An asparagine near the end of an acidic helix is the most distinctive residue of this site on the target, a stress response protein-like protein, and several side chains of a nanobody binder gather around it. The structures and binding effects described here are all computed, and nothing has been measured.

Target sequence, possibly a single domain: MKVLLGIGGSDDSIRALEKTVERAANAGDDLTVAIVDNPAVERSHEDIESKVEEVLDERGVDAAVRHLDGDPGSALVDLAENEGFEQLVLGGGETSPMGKIQIGNIAEFVLLNSHVTVTLVR

Starting nanobody: QVQLAETGGGLVQPGGARTLSCAASESVDNFGSVGWYRQAPGKPRELVAEIFRGGAKAYGDSLKGRFTISRDNAANTVNLQMNNLAPEDTALYYCNAFQRTPGKANSYWGQGTQVTVSS

Folding the sequences together gives this model.
Amino acid sequence: MKVLLGIGGSDDSIRALEKTVERAANAGDDLTVAIVDNPAVERSHEDIESKVEEVLDERGVDAAVRHLDGDPGSALVDLAENEGFEQLVLGGGETSPMGKIQIGNIAEFVLLNSHVTVTLVR
Amino acid sequence: QVQLAETGGGLVQPGGARTLSCAASESVDNFGSVGWYRQAPGKPRELVAEIFRGGAKAYGDSLKGRFTISRDNAANTVNLQMNNLAPEDTALYYCNAFQRTPGKANSYWGQGTQVTVSS
């Protein structure tokens, strides 16, 4: 499966990275990791890239890594549709004090503006 | 019969800068993306940067913010600004224009322009 993973460096995106890489290792997915801007997170693209490479190396997964510039939702939709990704994976958001998952602005935008299958990883 | 013509290649010293330009035979806005790829000897072709019709940009991981892609609609070009060049940037640089329509993906390539980084 041709899979795009979008991550901005939040804890939920790192969880999504770990789970998605494990699935790609087991299923033989064609994985691309897209690092996006998230102003709510203090991690740099370089720090996120280093974490991505660490996880990829630990699982023995080769994946292309892309750095997206511009609005994260629009960039992910453009990349996923232009390059024909079958699935776009995002972090499922943070759990609220009431135990509910809060869908982030990026995921909401992607769901409203794309035909691509979207998976939110919790 | 889309034609893409790359210019701006040549020999450059380490730490130097270059701007590559890709001119298209039709409006660059007609494509889902226009971008730059490169291929070093003995290596697979890799993405350098691309700009989507909506204005978003994607960069390959090996470039670490040294390269910037831009679209000049008045000149009908897509330009790659390369800074702080190193010998590992030596490669043949290709312009690519890509358009996906239902059930079909069309990719157009230029002939490439050589960038050689050596002292």

Numbering is sequential along each chain, with no antibody scheme applied. The asparagine is target N82, in a helix that also carries A75, D78, L79, E81 and E83. Beside it runs a strand from V65 to D69. In the starting model, binder S33, F98 and R100 meet N82, F52 and A56 rest on the helix, and K57 and Y59 form backbone hydrogen bonds with the strand. All mutations are in the binder. Each design is compared with the parent, the best sequence up to that point.

## Design 1: E50K, K57Q

E50K with K57Q is predicted to weaken binding greatly. The variant has no reliable placement on the target, so its contacts are unknown. In the parent, binder E50 in CDR2 forms a salt bridge with target R66 while lying near the like-charged E83. Lysine could relieve that repulsion but would create another with R66. K57Q removes a positive charge from the residue whose backbone pairs with target D69.

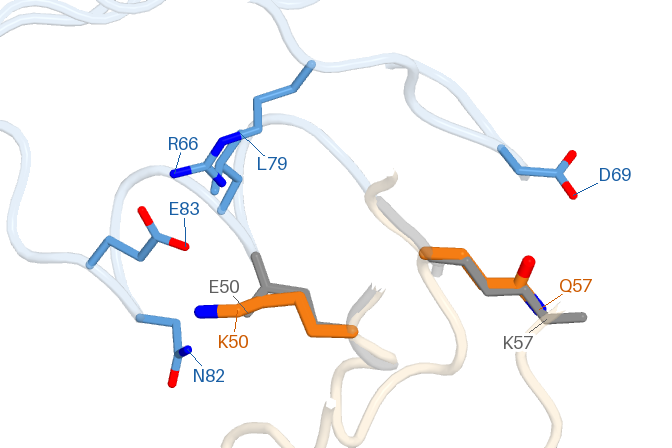
E50K and K57Q laid onto the parent's pose near target R66, D69 and E83, with old side chains gray, new ones orange and target residues blue. Dashes in these pictures mark polar contacts in a single prediction; the text counts only contacts that most of the models share.

## Design 2: A56Y, F98V

Combining A56Y and F98V is predicted to be very harmful, and the binding mode becomes uncertain. Binder A56 in CDR2 sits against target A75, where a tyrosine ring may not fit. In CDR3, valine shortens the side chain that rested on target N82. Either could contribute.

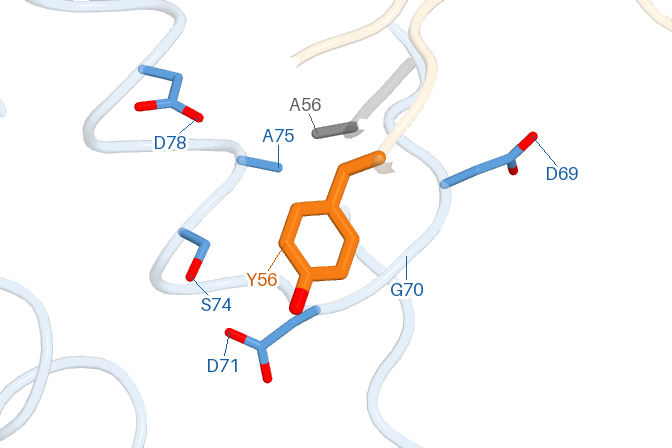
A56Y beside target D69, S74, A75 and D78.

## Design 3: S33A, A56Y, R100I

S33A, A56Y and R100I together are predicted to destabilize the complex severely, leaving no dependable model. Alanine in CDR1 cannot make the hydrogen bond from binder S33 to target N82. Isoleucine in CDR3 lacks the charged tip of R100, which bonds to the N82 backbone and lies against G84. A56Y again puts bulk opposite target A75.

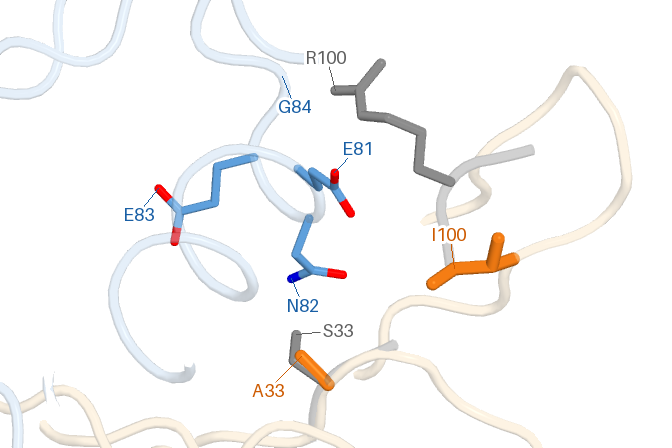
R100I and S33A laid onto the parent's pose near target E81, N82, E83 and G84.

## Design 4: G32N, R100I

G32N plus R100I is predicted to weaken binding sharply, and the pose cannot be trusted. Binder G32 in CDR1 only grazes target N82, so R100 has more to lose. Its replacement puts a nonpolar side chain at an acidic helix end that should suit arginine, though the pair does not isolate that effect.

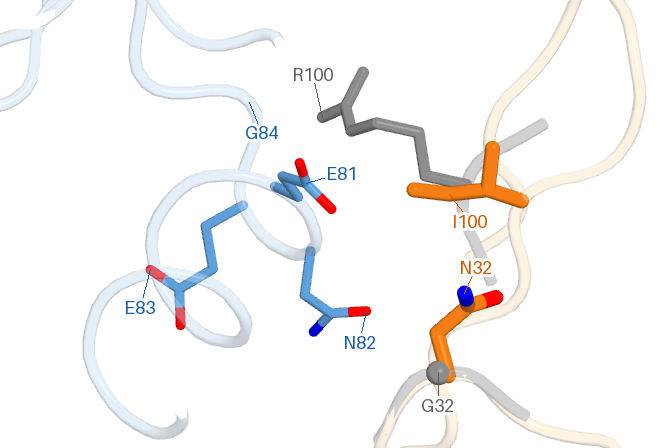
R100I and G32N laid onto the parent's pose near target E81 to G84.

## Design 5: G32T, A56E, R100K

The set G32T, A56E and R100K is predicted to be highly harmful, with no clear docking arrangement. Lysine keeps the charge of binder R100 but has less reach and fewer hydrogen-bond donors for the target N82 backbone. Glutamate opposite target A75 brings bulk and negative charge to an acidic surface, while threonine may restrict CDR1 next to N82.

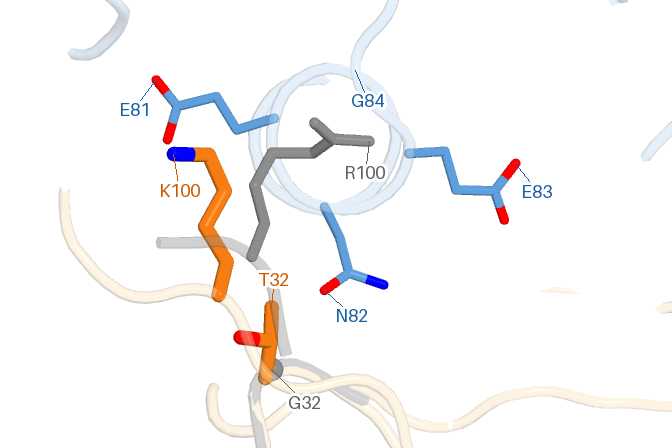
R100K and G32T laid onto the parent's pose beside target E81 to G84.

## Design 6: S33A, G54S, A105R

S33A, G54S and A105R are jointly predicted to strengthen binding. Binder G54 in CDR2 only brushed target D78, and the serine now hydrogen-bonds to it. A105 in CDR3 had no lasting contact, whereas R105 bonds to the target N82 backbone and lies along N82, E83 and G84. A33 trades the serine's hydrogen bond for packing against N82.

The gain comes despite the loss of the salt bridge from binder E50 to R66, the packing of F98 on N82 and the bond from R100 to the N82 backbone. New donors facing an acidic helix plausibly explain it, but no single mutation can be credited. This design becomes the parent.

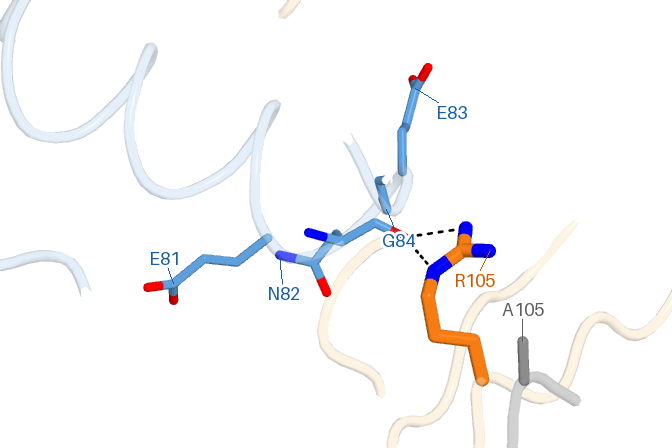
A105R beside target E81, N82, E83 and G84.

## Design 7: F52V, K57L

Introducing F52V and K57L is predicted to destabilize the complex greatly, and no convincing pose emerges. The ring of binder F52 spans target D78, L79 and N82, a surface that valine is probably too short to cover. Leucine could in principle keep the backbone bond from K57 to target D69, but it gives up the charge.

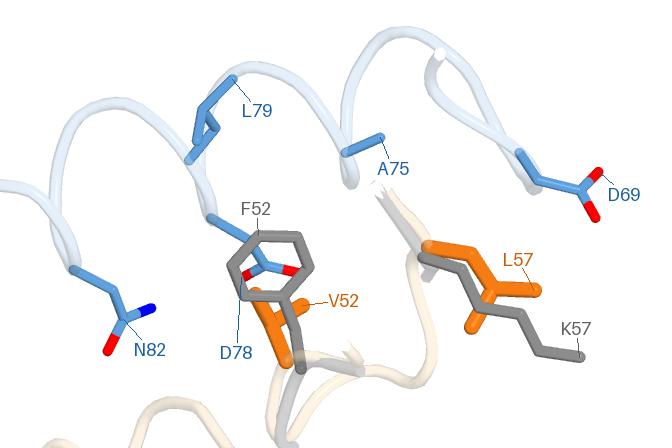
F52V and K57L laid onto the parent's pose near target D69, D78, L79 and N82.

## Design 8: A33V, F52M

With A33V and F52M, binding is predicted to weaken substantially, and the interface is poorly defined. Both binder positions touch target N82 in the parent. Valine may crowd it, and methionine, although hydrophobic, lacks the flat face that F52 presents to the helix.

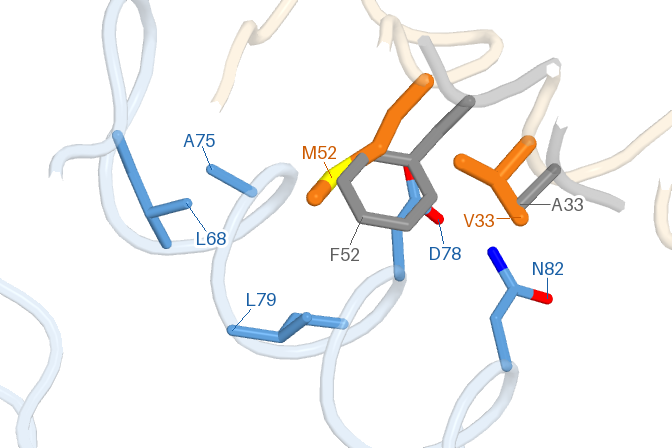
F52M and A33V beside target D78, L79 and N82.

## Design 9: F52L, S54M

F52L paired with S54M is predicted to be very harmful, giving no credible complex. Leucine offers less surface than phenylalanine to target D78, L79 and N82. Methionine cannot donate the hydrogen bond that binder S54 makes to D78, so both mutations disturb contacts with that aspartate.

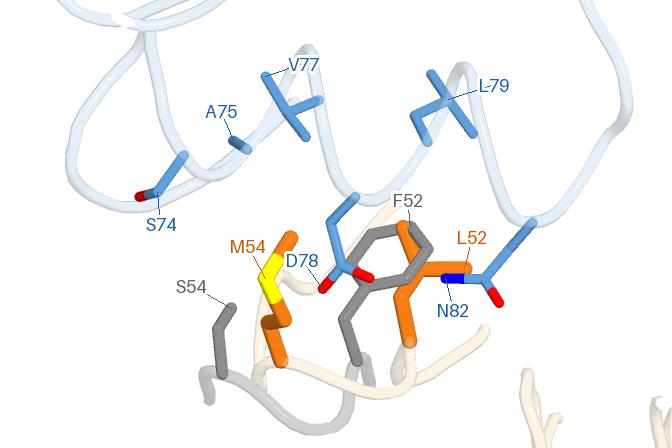
F52L and S54M beside target A75, D78, L79 and N82.

## Design 10: F52A, A56P, Y59H

The CDR2 mutations F52A, A56P and Y59H are predicted to weaken binding severely, leaving the binder's position unresolved. Alanine removes the ring from the target helix. Proline opposite target A75 may distort the backbone just before the segment that pairs with the strand. Binder Y59 bonds to target H67 through its backbone, so that contact says little about the histidine substitution.

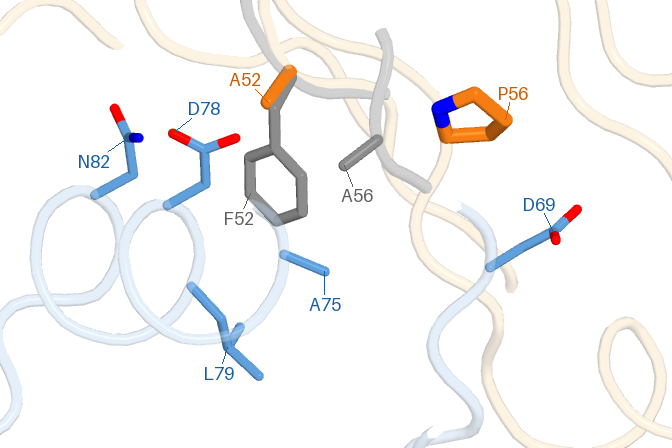
F52A and A56P laid onto the parent's pose near target A75, D78, L79 and N82.

## Design 11: S54D, K57T

S54D and K57T are predicted to destabilize the complex markedly, and no pose is well supported. Aspartate replaces the hydroxyl that bonds to target D78 with a like charge. Threonine removes a positive charge at the binder position paired with target D69. Both make CDR2 more negative, a likely drawback on this surface.

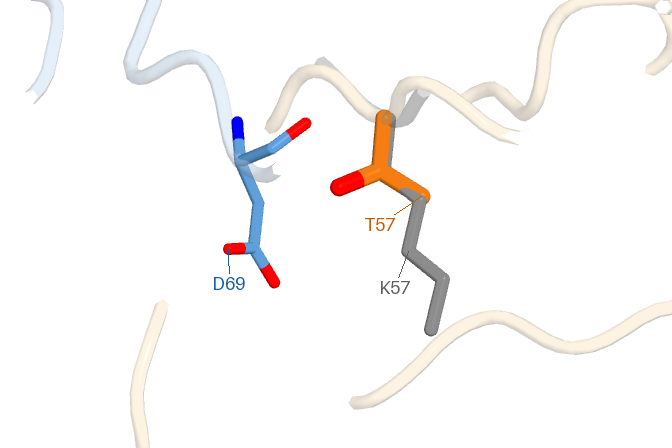
K57T laid onto the parent's pose beside target D69.

## Design 12: A56S, F98M

A56S with F98M is predicted to be helpful. Serine rests on target A75 as alanine did, and methionine, like the parent's phenylalanine, only skims target N82. Binder R105 loses its bond to the N82 backbone and its contact with E83, and framework D61 leaves target V65. These contacts do not explain the gain. Both mutations are carried forward in the new parent.

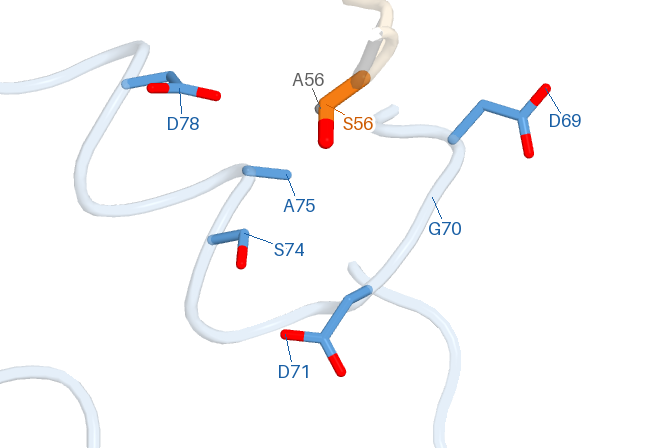
A56S beside target D69, S74, A75 and D78.

## Design 13: G32N, T101V, N106T

G32N, T101V and N106T are predicted to be harmless, with no real gain. Binder position 32 stays at the fringe of target N82, and CDR3 positions 101 and 106 have no persistent contact before or after. Binder R100 gains packing with E81 and a hydrogen bond to N82, and D61 returns to V65, while A33 and R105 lose their packing against N82. These shifts may cancel. The parent is kept.

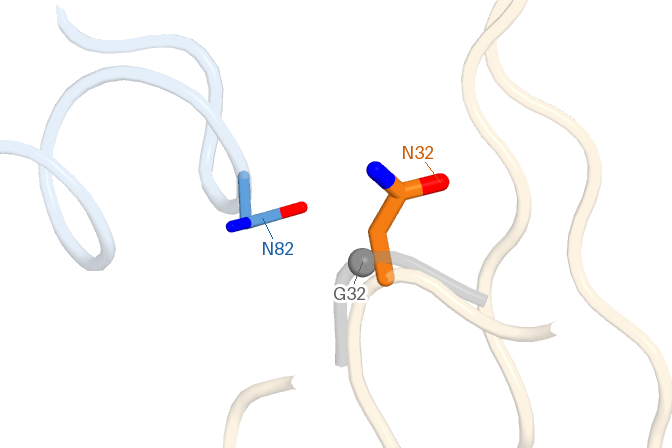
G32N beside target N82.

## Design 14: G32N, M98V

Binding is predicted to be essentially unchanged by G32N and M98V. Both binder positions remain marginal to target N82, while R100 adds packing against E81 and N82 and a hydrogen bond to N82. The parent stays. Tolerance of these mutations points toward A56Y in design 2 and R100I in design 4 as the harmful partners, although those designs had a different parent.

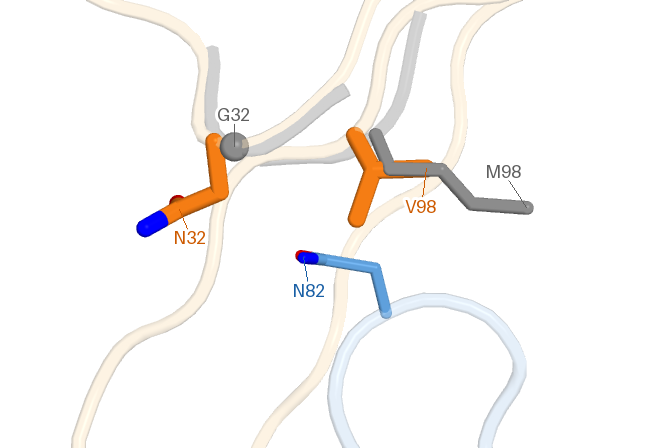
G32N and M98V beside target N82.

## Design 15: S56T, A58L

Together, S56T and A58L are predicted to be strongly harmful, and the binding geometry is left in doubt. Threonine adds a methyl branch where binder S56 meets target A75. A58 lightly contacts target H67 and L68 from between the backbone-bonded K57 and Y59, so leucine there might push the paired strands apart.

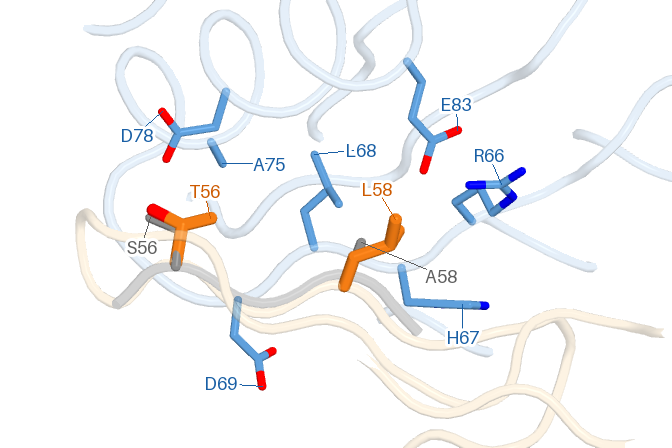
S56T and A58L beside target H67, L68, D69 and A75.

## Design 16: A33L, F52L, R100K

A33L, F52L and R100K are predicted to weaken binding considerably, without yielding a trustworthy structure. The leucines add bulk beside target N82 and remove the aromatic cover from D78, L79 and N82. In this parent, binder R100 forms a salt bridge with target E81, which lysine might preserve only with altered geometry.

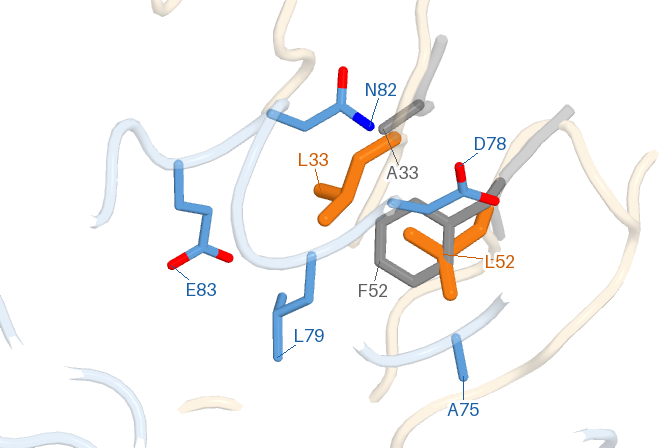
F52L and A33L beside target D78, L79, N82 and E83.

## Design 17: F52Y, S56I

F52Y combined with S56I is predicted to destabilize the complex greatly. Tyrosine still covers target D78, L79 and N82, and isoleucine touches S74 as well as A75, but binder R105 loses its packing against N82. The contacts alone hardly account for so large an effect. Crowding at position 56 would fit the other designs with larger residues there, though the tyrosine hydroxyl may also be unfavorable.

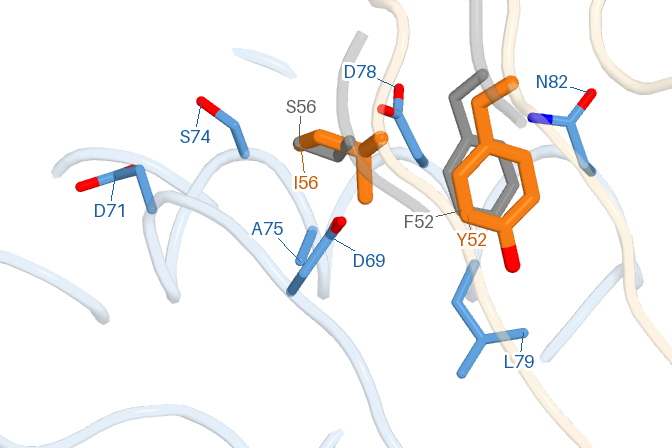
S56I and F52Y beside target S74, A75, D78, L79 and N82.

## Design 18: K57Y, A58G

The pair K57Y and A58G is predicted to be very harmful. Tyrosine keeps the backbone bond to target D69 and adds packing against it, while position 58 still only brushes H67 and L68. Salt bridges form from binder E50 to R66 and from K64 to D69, and M98 meets E83, but F52 and R105 both lose their packing against N82. That loss may outweigh the additions, and glycine may also loosen the binder strand. The parent is retained.

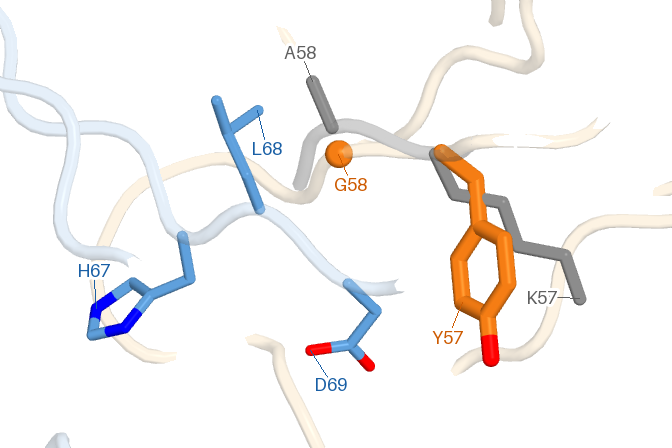
K57Y and A58G beside target H67, L68 and D69.

## What the predictions favor

The best sequence is design 12, which carries S33A, G54S, A56S, F98M and A105R. Its interface is confidently modelled, and it is predicted to bind far more strongly than the starting nanobody.

Best design: QVQLAETGGGLVQPGGARTLSCAASESVDNFGAVGWYRQAPGKPRELVAEIFRSGSKAYGDSLKGRFTISRDNAANTVNLQMNNLAPEDTALYYCNAMQRTPGKRNSYWGQGTQVTVSS

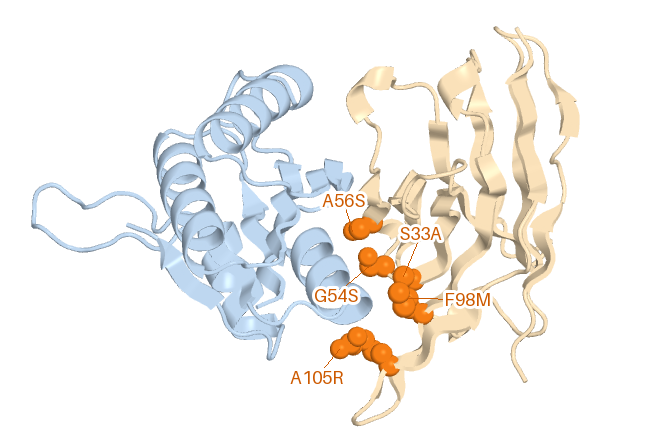
The final complex, with the target pale blue, the binder pale orange and side chains that differ from the start as orange spheres.

The predictions favor a binder that pairs with the target strand and covers the helix around N82. Along the strand, binder K57 and Y59 make backbone bonds to D69 and H67, supported by framework L47 against R66 and S62 bonded to H67. On the helix, the favored arrangement is phenylalanine at 52 across D78, L79 and N82, a small hydrogen-bond donor at 54 for D78, and small residues at 33 and 56 against N82 and A75. Arginines suit the helix end, with R100 bridging to E81 and R105 resting on N82. Positions 32, 98, 101 and 106 appear more permissive.

The predictions disfavor added bulk at 33, 56 or 58, glycine at 58, new negative charge facing the acidic helix, and replacement of F52, K57 or R100. Because every design changes several residues at once, these preferences are inferred from recurring patterns and combinations, and none is established for a single mutation.